Researcher: A tyrosine on one of the target's helices stands out at this site. The target is a bacterial response regulatory domain-containing protein, and the binder is an 83-residue minibinder.

Target: MKNIVVCIGNGLLSEAIIKMLQNSGEFKPFRVLIQKKSNIANDCEALSADILLLDVSYASGTTMETRLKEVKQVREKIPPCKLVMLCDENSAPDIAREVANAKKDGLIDAFFYSSVTEKYLTAALASL

Starting binder: NNPPPAAGGAESAVAKRESLDLARHLFRAVREVGLEGFTPRELRVMREAVEELLEHYSGFFTRRQKRRLRSLYRRLSRYLAAQ

Predicted starting complex, target first:
Amino acid sequence: MKNIVVCIGNGLLSEAIIKMLQNSGEFKPFRVLIQKKSNIANDCEALSADILLLDVSYASGTTMETRLKEVKQVREKIPPCKLVMLCDENSAPDIAREVANAKKDGLIDAFFYSSVTEKYLTAALASL
Amino acid sequence: NNPPPAAGGAESAVAKRESLDLARHLFRAVREVGLEGFTPRELRVMREAVEELLEHYSGFFTRRQKRRLRSLYRRLSRYLAAQ
Repeated sequence: MKNIVVCIGNGLLSEAIIKMLQNSGEFKPFRVLIQKKSNIANDCEALSADILLLDVSYASGTTMETRLKEVKQVREKIPPCKLVMLCDENSAPDIAREVANAKKDGLIDAFFYSSVTEKYLTAALASL
Repeated sequence: NNPPPAAGGAESAVAKRESLDLARHLFRAVREVGLEGFTPRELRVMREAVEELLEHYSGFFTRRQKRRLRSLYRRLSRYLAAQ
């Protein structure tokens, strides 16, 4: 069973993702709140994260620049931890392109648009 | 063993939206990243998703969309075979 740290600013989306991951029986999800003074790499280390799933959204104040710095810190501190970004391609098409480029450049291991199904999300995460 | 979608109901509308959204994600992911940017394990999951859309949800897609899905399936299969 894989530990997955979930850091998503939208509370309803975060709850839905947690339920999806629990329902699969393959993941032990841990929710981490977006906080100005927290260090996501420290949280991932403390929770023995196998996967970090985080959103990139104008609404939550999580810019692509900030998220890229955070995932870089996790990669340096916990190299085996898989880095996954979630974004809403309809409300932020520029962010959607940047996230795909980050995957292409090897800065993250996977990305999803928030419109993907539970079945696909869990299967894709299990493939990492 | 997915049951066939019910026609004209609320469940059918949700299943259609989900199928169209997944197809759009797969097309965009391959376009933006390229097949070489995914691991073989990721590509196999993507191919399985394409296969399911074509086998169980084909009625939700236009003829053009089905051609694109079949083309994507063949591209994934050829790339994986070369690995």

Modeller: That is the target's Tyr120, which meets the binder's first and second helices. All structures and binding effects here are computational predictions, with no experimental measurements behind them.

Researcher: Categorise the binder mutations R24Q and E42D: affinity-enhancing, reducing or neutral?

Modeller: Affinity-reducing, as predicted against the start, our running best. Arg24 and Glu42 form salt bridges with the target's Glu89 and Lys103. Neutral Gln24 loses contact, and the shorter Asp42 only grazes Lys103. Either loss could be responsible.

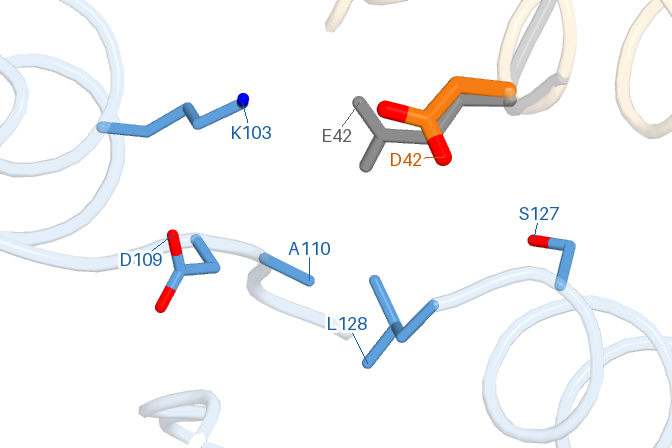
E42D near the target's Lys103, Ser127 and Leu128, with the old side chain gray, the new one orange and target residues blue. Throughout, dashed lines are the polar contacts of just the one model drawn; the description keeps to bonds found in a majority of the models.

Researcher: Evaluate R28T with E42K: better binder, worse or equivalent?

Modeller: A far worse binder in the prediction, with no reliable placement on the target. Arg28 originally lies against the target's Glu89 and Tyr113, which threonine may be too short to reach. Lys42 would put a positive charge by the target's Lys103. Both explanations are inferences.

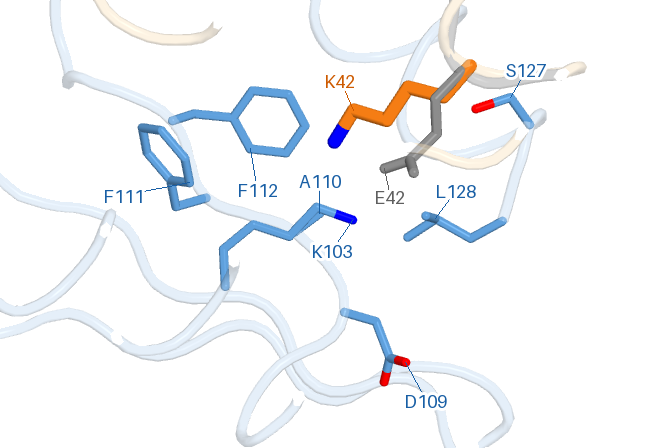
E42K near the target's Lys103 and Leu128, with the variant overlaid on the earlier pose.

Researcher: Tell me plainly whether D21E with F38R helps or harms.

Modeller: It harms predicted binding. Glu21 hydrogen-bonds to the target's Ser115, which Asp21 already touches, but brings its negative charge near the target's Glu89. Arg38 gives up the phenylalanine's contact with the target's Lys103, and the binder's Gly37 loses its backbone hydrogen bond there. New hydrogen bonds elsewhere apparently don't compensate.

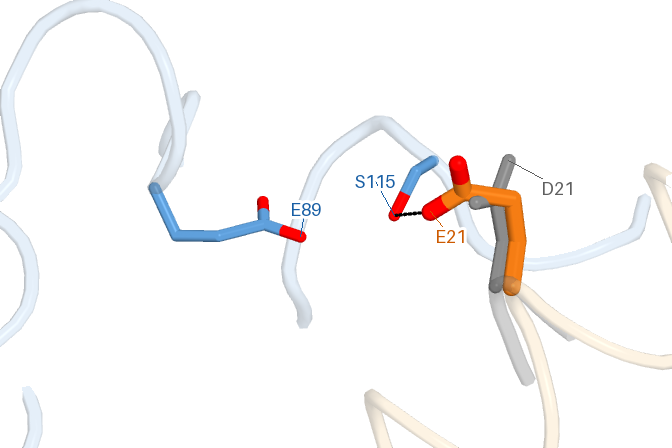
D21E beside the target's Glu89 and Ser115.

Researcher: Is binding better after E18T and L22K?

Modeller: No, it's predicted to be much worse. Glu18 rests on the target's Thr117, whereas Thr18 only brushes Ser115. Lys22 still meets the target's Tyr120, but a charged side chain may suit that ring less than leucine does. The two effects can't be separated.

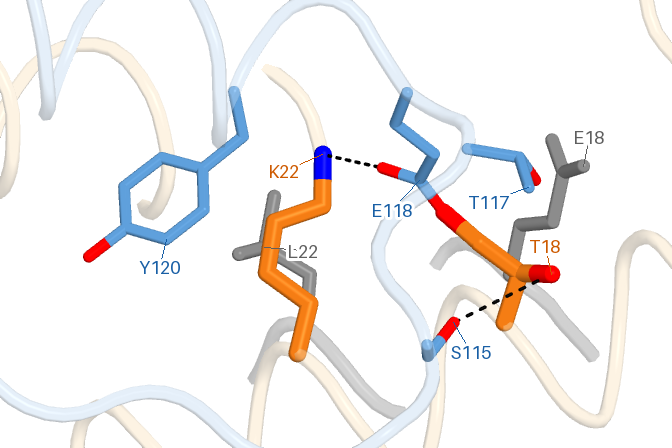
L22K and E18T near the target's Ser115, Thr117 and Tyr120.

Researcher: If the binder carried S12G, would it bind more strongly?

Modeller: No, modelled binding stays about the same. Neither serine nor glycine at this first-helix position engages the target.

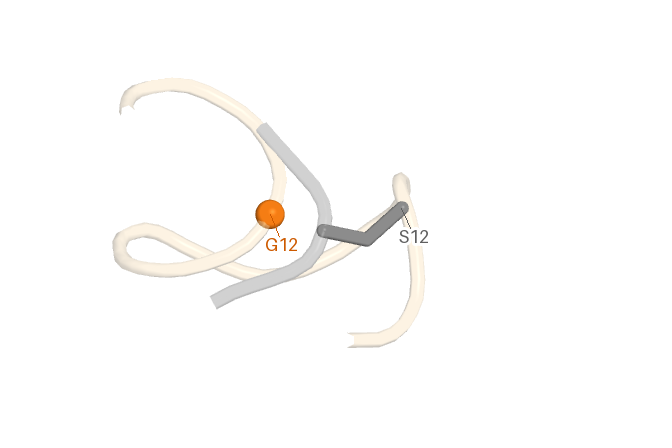
S12G, with no target residue close enough to draw.

Researcher: How would you categorise V33Y?

Modeller: Strongly affinity-reducing, by prediction. Val33, in the first helix, nestles against the target's Ala100, Lys103 and Phe111. With tyrosine, no dependable bound arrangement emerges. The compact, nonpolar valine probably fits this spot better.

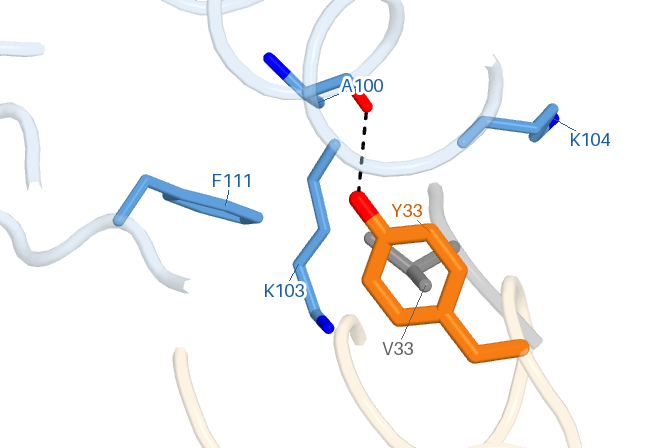
V33Y among the target's Ala100, Lys103, Lys104 and Phe111.

Researcher: Evaluate L26K.

Modeller: A much worse binder, computationally, and its position on the target becomes uncertain. Leu26 lies against the target's Tyr120. Since this is the only mutation, it suggests that the ring needs a hydrophobic neighbour here and that enclosing a charge is costly.

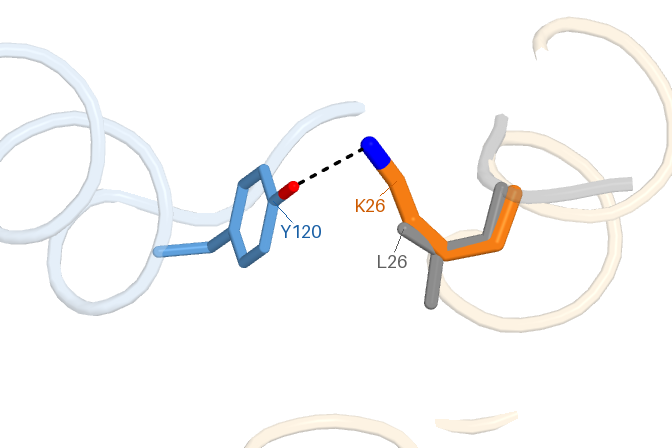
L26K beside the target's Tyr120.

Researcher: Does H25E help or harm?

Modeller: Neither, really, in the prediction. His25 touches the target's Phe111, Phe112, Tyr113, Val116 and Tyr120. Glutamate covers less of that surface but hydrogen-bonds to Ser115 and the backbone of Tyr113 and Val116, which plausibly offsets the lost packing. The start remains the running best.

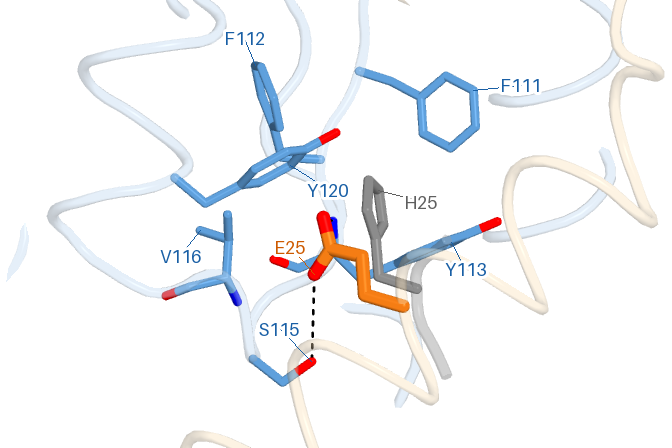
H25E among the target's Phe111, Tyr113, Ser115, Val116 and Tyr120.

Researcher: Is binding better after D21N and E51R?

Modeller: Better, yes, as modelled, and this variant becomes the running best. Asn21 keeps the contact with the target's Ser115, while position 51, in the second helix, stays off the target. The binder's Leu22 gains the target's Val116, and its Glu18 leaves Thr117. Removing negative charge near the target's Glu89 may help, but neither mutation can be credited alone.

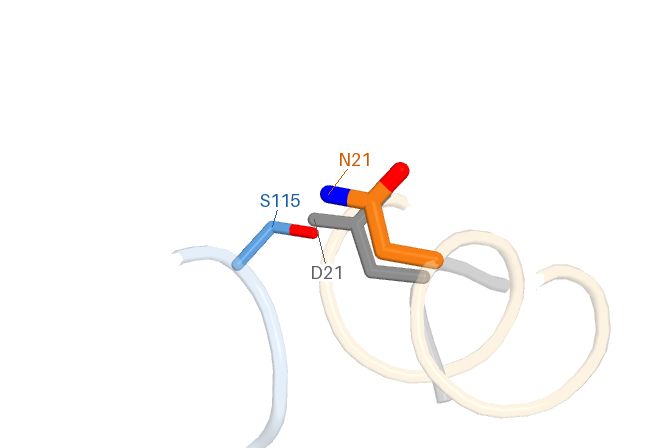
D21N beside the target's Ser115.

Researcher: If that variant also carried R28F, would binding get stronger?

Modeller: Yes, it is predicted to get much stronger. In the running best, Arg28 touches only the target's Tyr113. Phenylalanine keeps that contact and adds Ala96, Ala100 and Phe111, although the binder's His25 slips off Tyr120. The ring probably pays by covering a hydrophobic patch that arginine leaves open. This is the new running best.

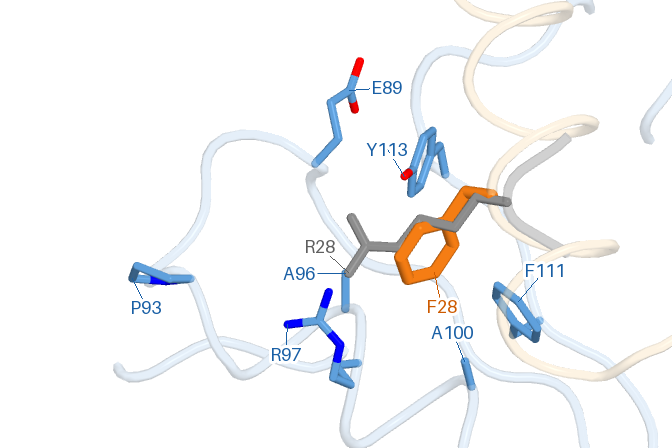
R28F among the target's Ala96, Ala100, Phe111 and Tyr113.

Researcher: Categorise P4A.

Modeller: Affinity-neutral, in the prediction. This position is in the binder's opening loop, where neither proline nor alanine holds on to the target.

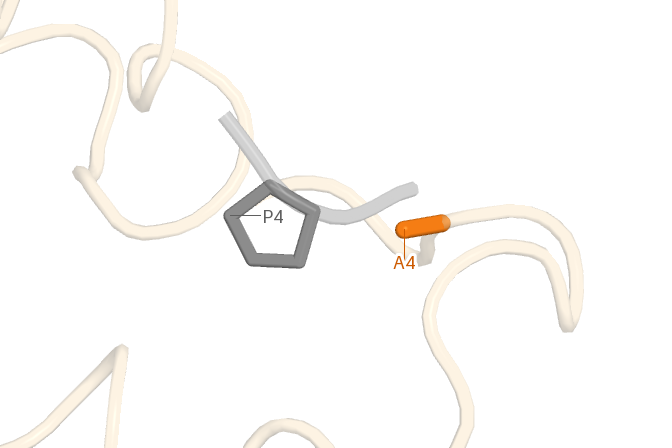
P4A, with the old binder overlaid on the new pose and no target residue close enough to draw.

Researcher: Evaluate V33W with R41F.

Modeller: A worse binder, as computed. Trp33 keeps valine's contacts with the target's Lys103 and Phe111 and adds Val99 and Ala100, including a backbone hydrogen bond. Phe41 stays against the target's Ser127 but cannot make arginine's hydrogen bond to the Ala126 backbone. The binder's Phe28 also loses Ala100, and its Glu42 loses the Lys103 salt bridge. Tryptophan may crowd its neighbours, though R41F could share the blame. Even fresh contacts with the target's Glu89 don't rescue the variant.

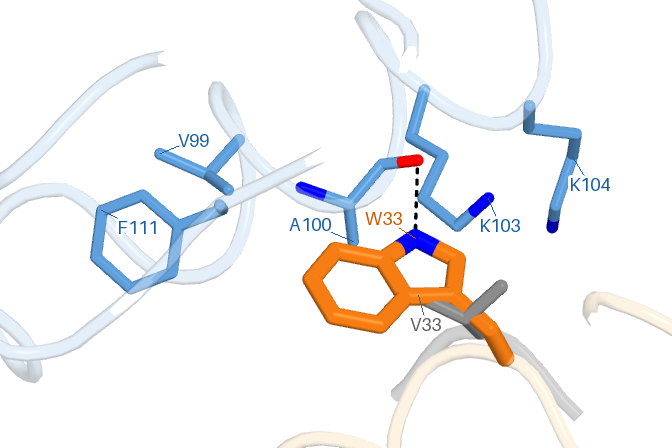
V33W among the target's Val99, Ala100, Lys103 and Phe111.

Researcher: Plainly, does R47Q help or harm?

Modeller: Neither, by prediction. This second-helix position has no lasting contact with the target, charged or neutral.

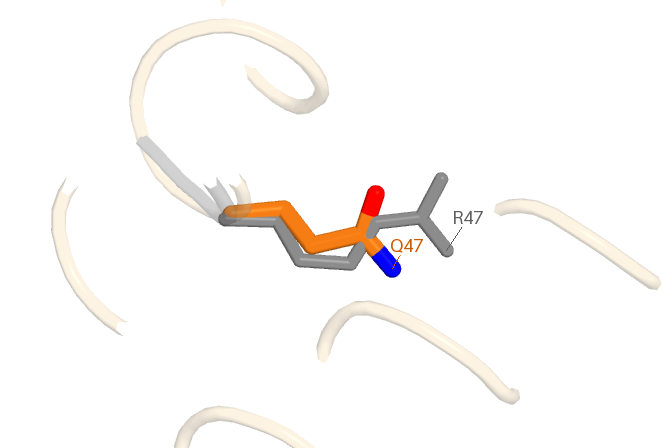
R47Q, with no target residue within drawing range.

Researcher: Is binding better after N2P and G59I?

Modeller: Not better; predicted binding is essentially unchanged. Position 2 in the opening loop and position 59 in the second helix have no stable hold on the target before or after.

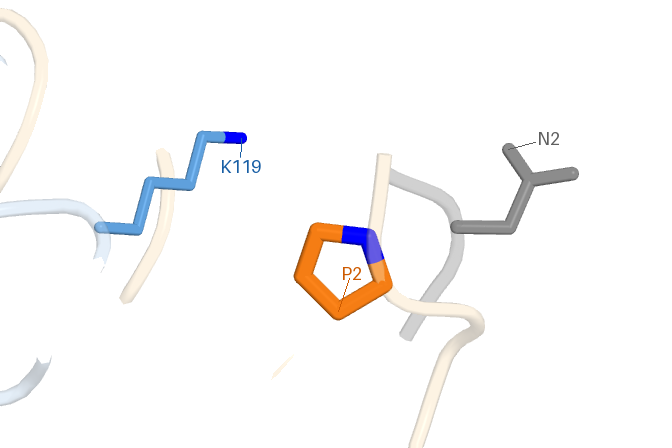
N2P and the target's Lys119, with the old binder overlaid on the new pose.

Researcher: If the binder carried F60Y, would binding strengthen?

Modeller: No, it is expected to stay about level. The mutation adds a hydroxyl to a second-helix ring, and neither version engages the target.

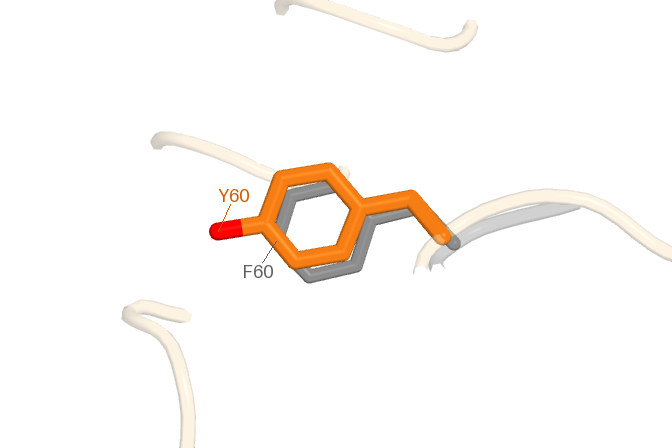
F60Y, with no target residue near enough to show.

Researcher: Which category does M46I fall into?

Modeller: Affinity-neutral, as modelled. Methionine and isoleucine both just skim the target's Tyr120, so exchanging these hydrophobic side chains probably matters little at the edge of the interface.

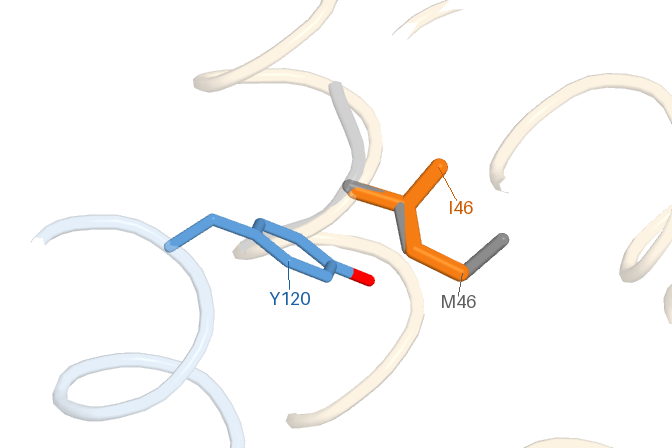
M46I beside the target's Tyr120.

Researcher: Evaluate G59I and F60Y together.

Modeller: Equivalent, in the prediction. Even combined, the bulkier side chains make no persistent contact with the target, just as the originals make none.

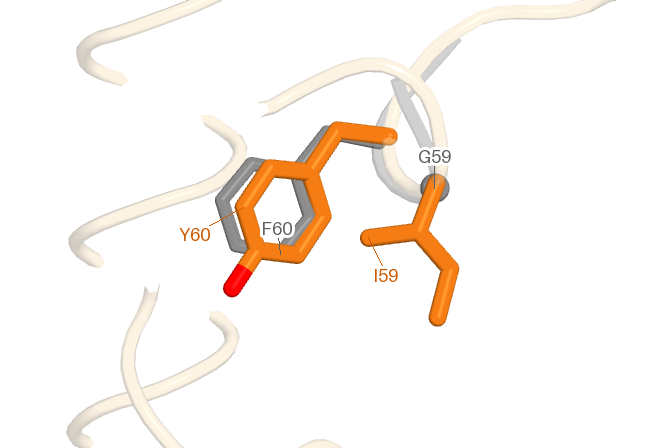
G59I and F60Y, with no target residue close enough to draw.

Researcher: Does N2P with S58G help or harm?

Modeller: Neither, as computed. Proline restricts the backbone and glycine loosens it, but neither the opening loop nor this part of the second helix grips the target.

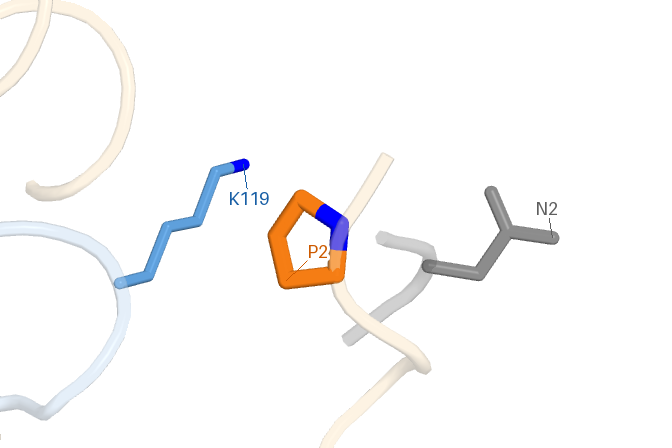
N2P, shown with the target's Lys119.

Researcher: Is binding better after L35P and R63E?

Modeller: No, about the same in the prediction. Position 35, in the loop after the first helix, and position 63, in the third helix, stay clear of the target. The binder's His25 regains the target's Tyr120 without evident benefit, and these mutations aren't carried forward.

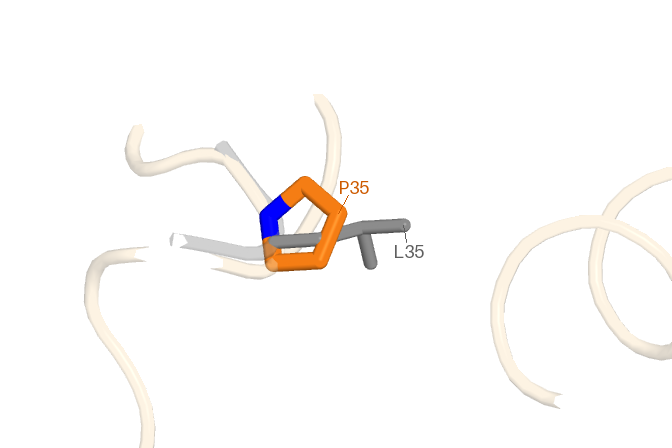
L35P, with no target residue within drawing range.

Researcher: Which design comes out best overall?

Modeller: The one carrying D21N, E51R and R28F. It is predicted to bind far better than the start, and its interface is modelled with confidence.

Final binder: NNPPPAAGGAESAVAKRESLNLARHLFFAVREVGLEGFTPRELRVMREAVRELLEHYSGFFTRRQKRRLRSLYRRLSRYLAAQ

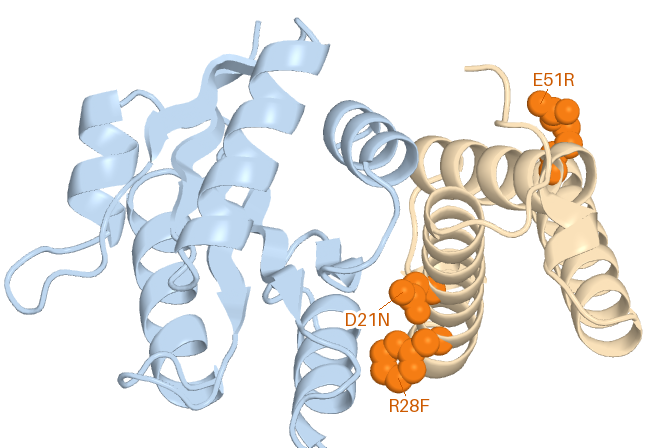
The final complex, with the target pale blue, the binder pale orange and side chains that differ from the start as orange spheres.

Researcher: So what does this target want from a binder?

Modeller: The predictions favor hydrophobic cover on two patches. The clearest gain is phenylalanine at binder position 28, over the target's Ala96, Ala100, Phe111 and Tyr113, with a compact valine nearby at 33. Around the target's Tyr120, they favor leucine at 26 and probably at 22, alongside the binder's Val45 and Ala49, which were never varied. Position 25 accepts either histidine's packing or glutamate's hydrogen bonds.

Around those patches, the predictions favor keeping the binder's Arg24 paired with the target's Glu89, Glu42 with Lys103, Phe38 against Lys103 and Arg41 bonded to the Ala126 backbone, with neutral asparagine at 21. That evidence is less direct, since it comes from paired mutations. They argue against lysine beside Tyr120, large aromatics at 33 and like charges facing Glu89 or Lys103. Mutations away from the interface mostly leave predicted binding where it is.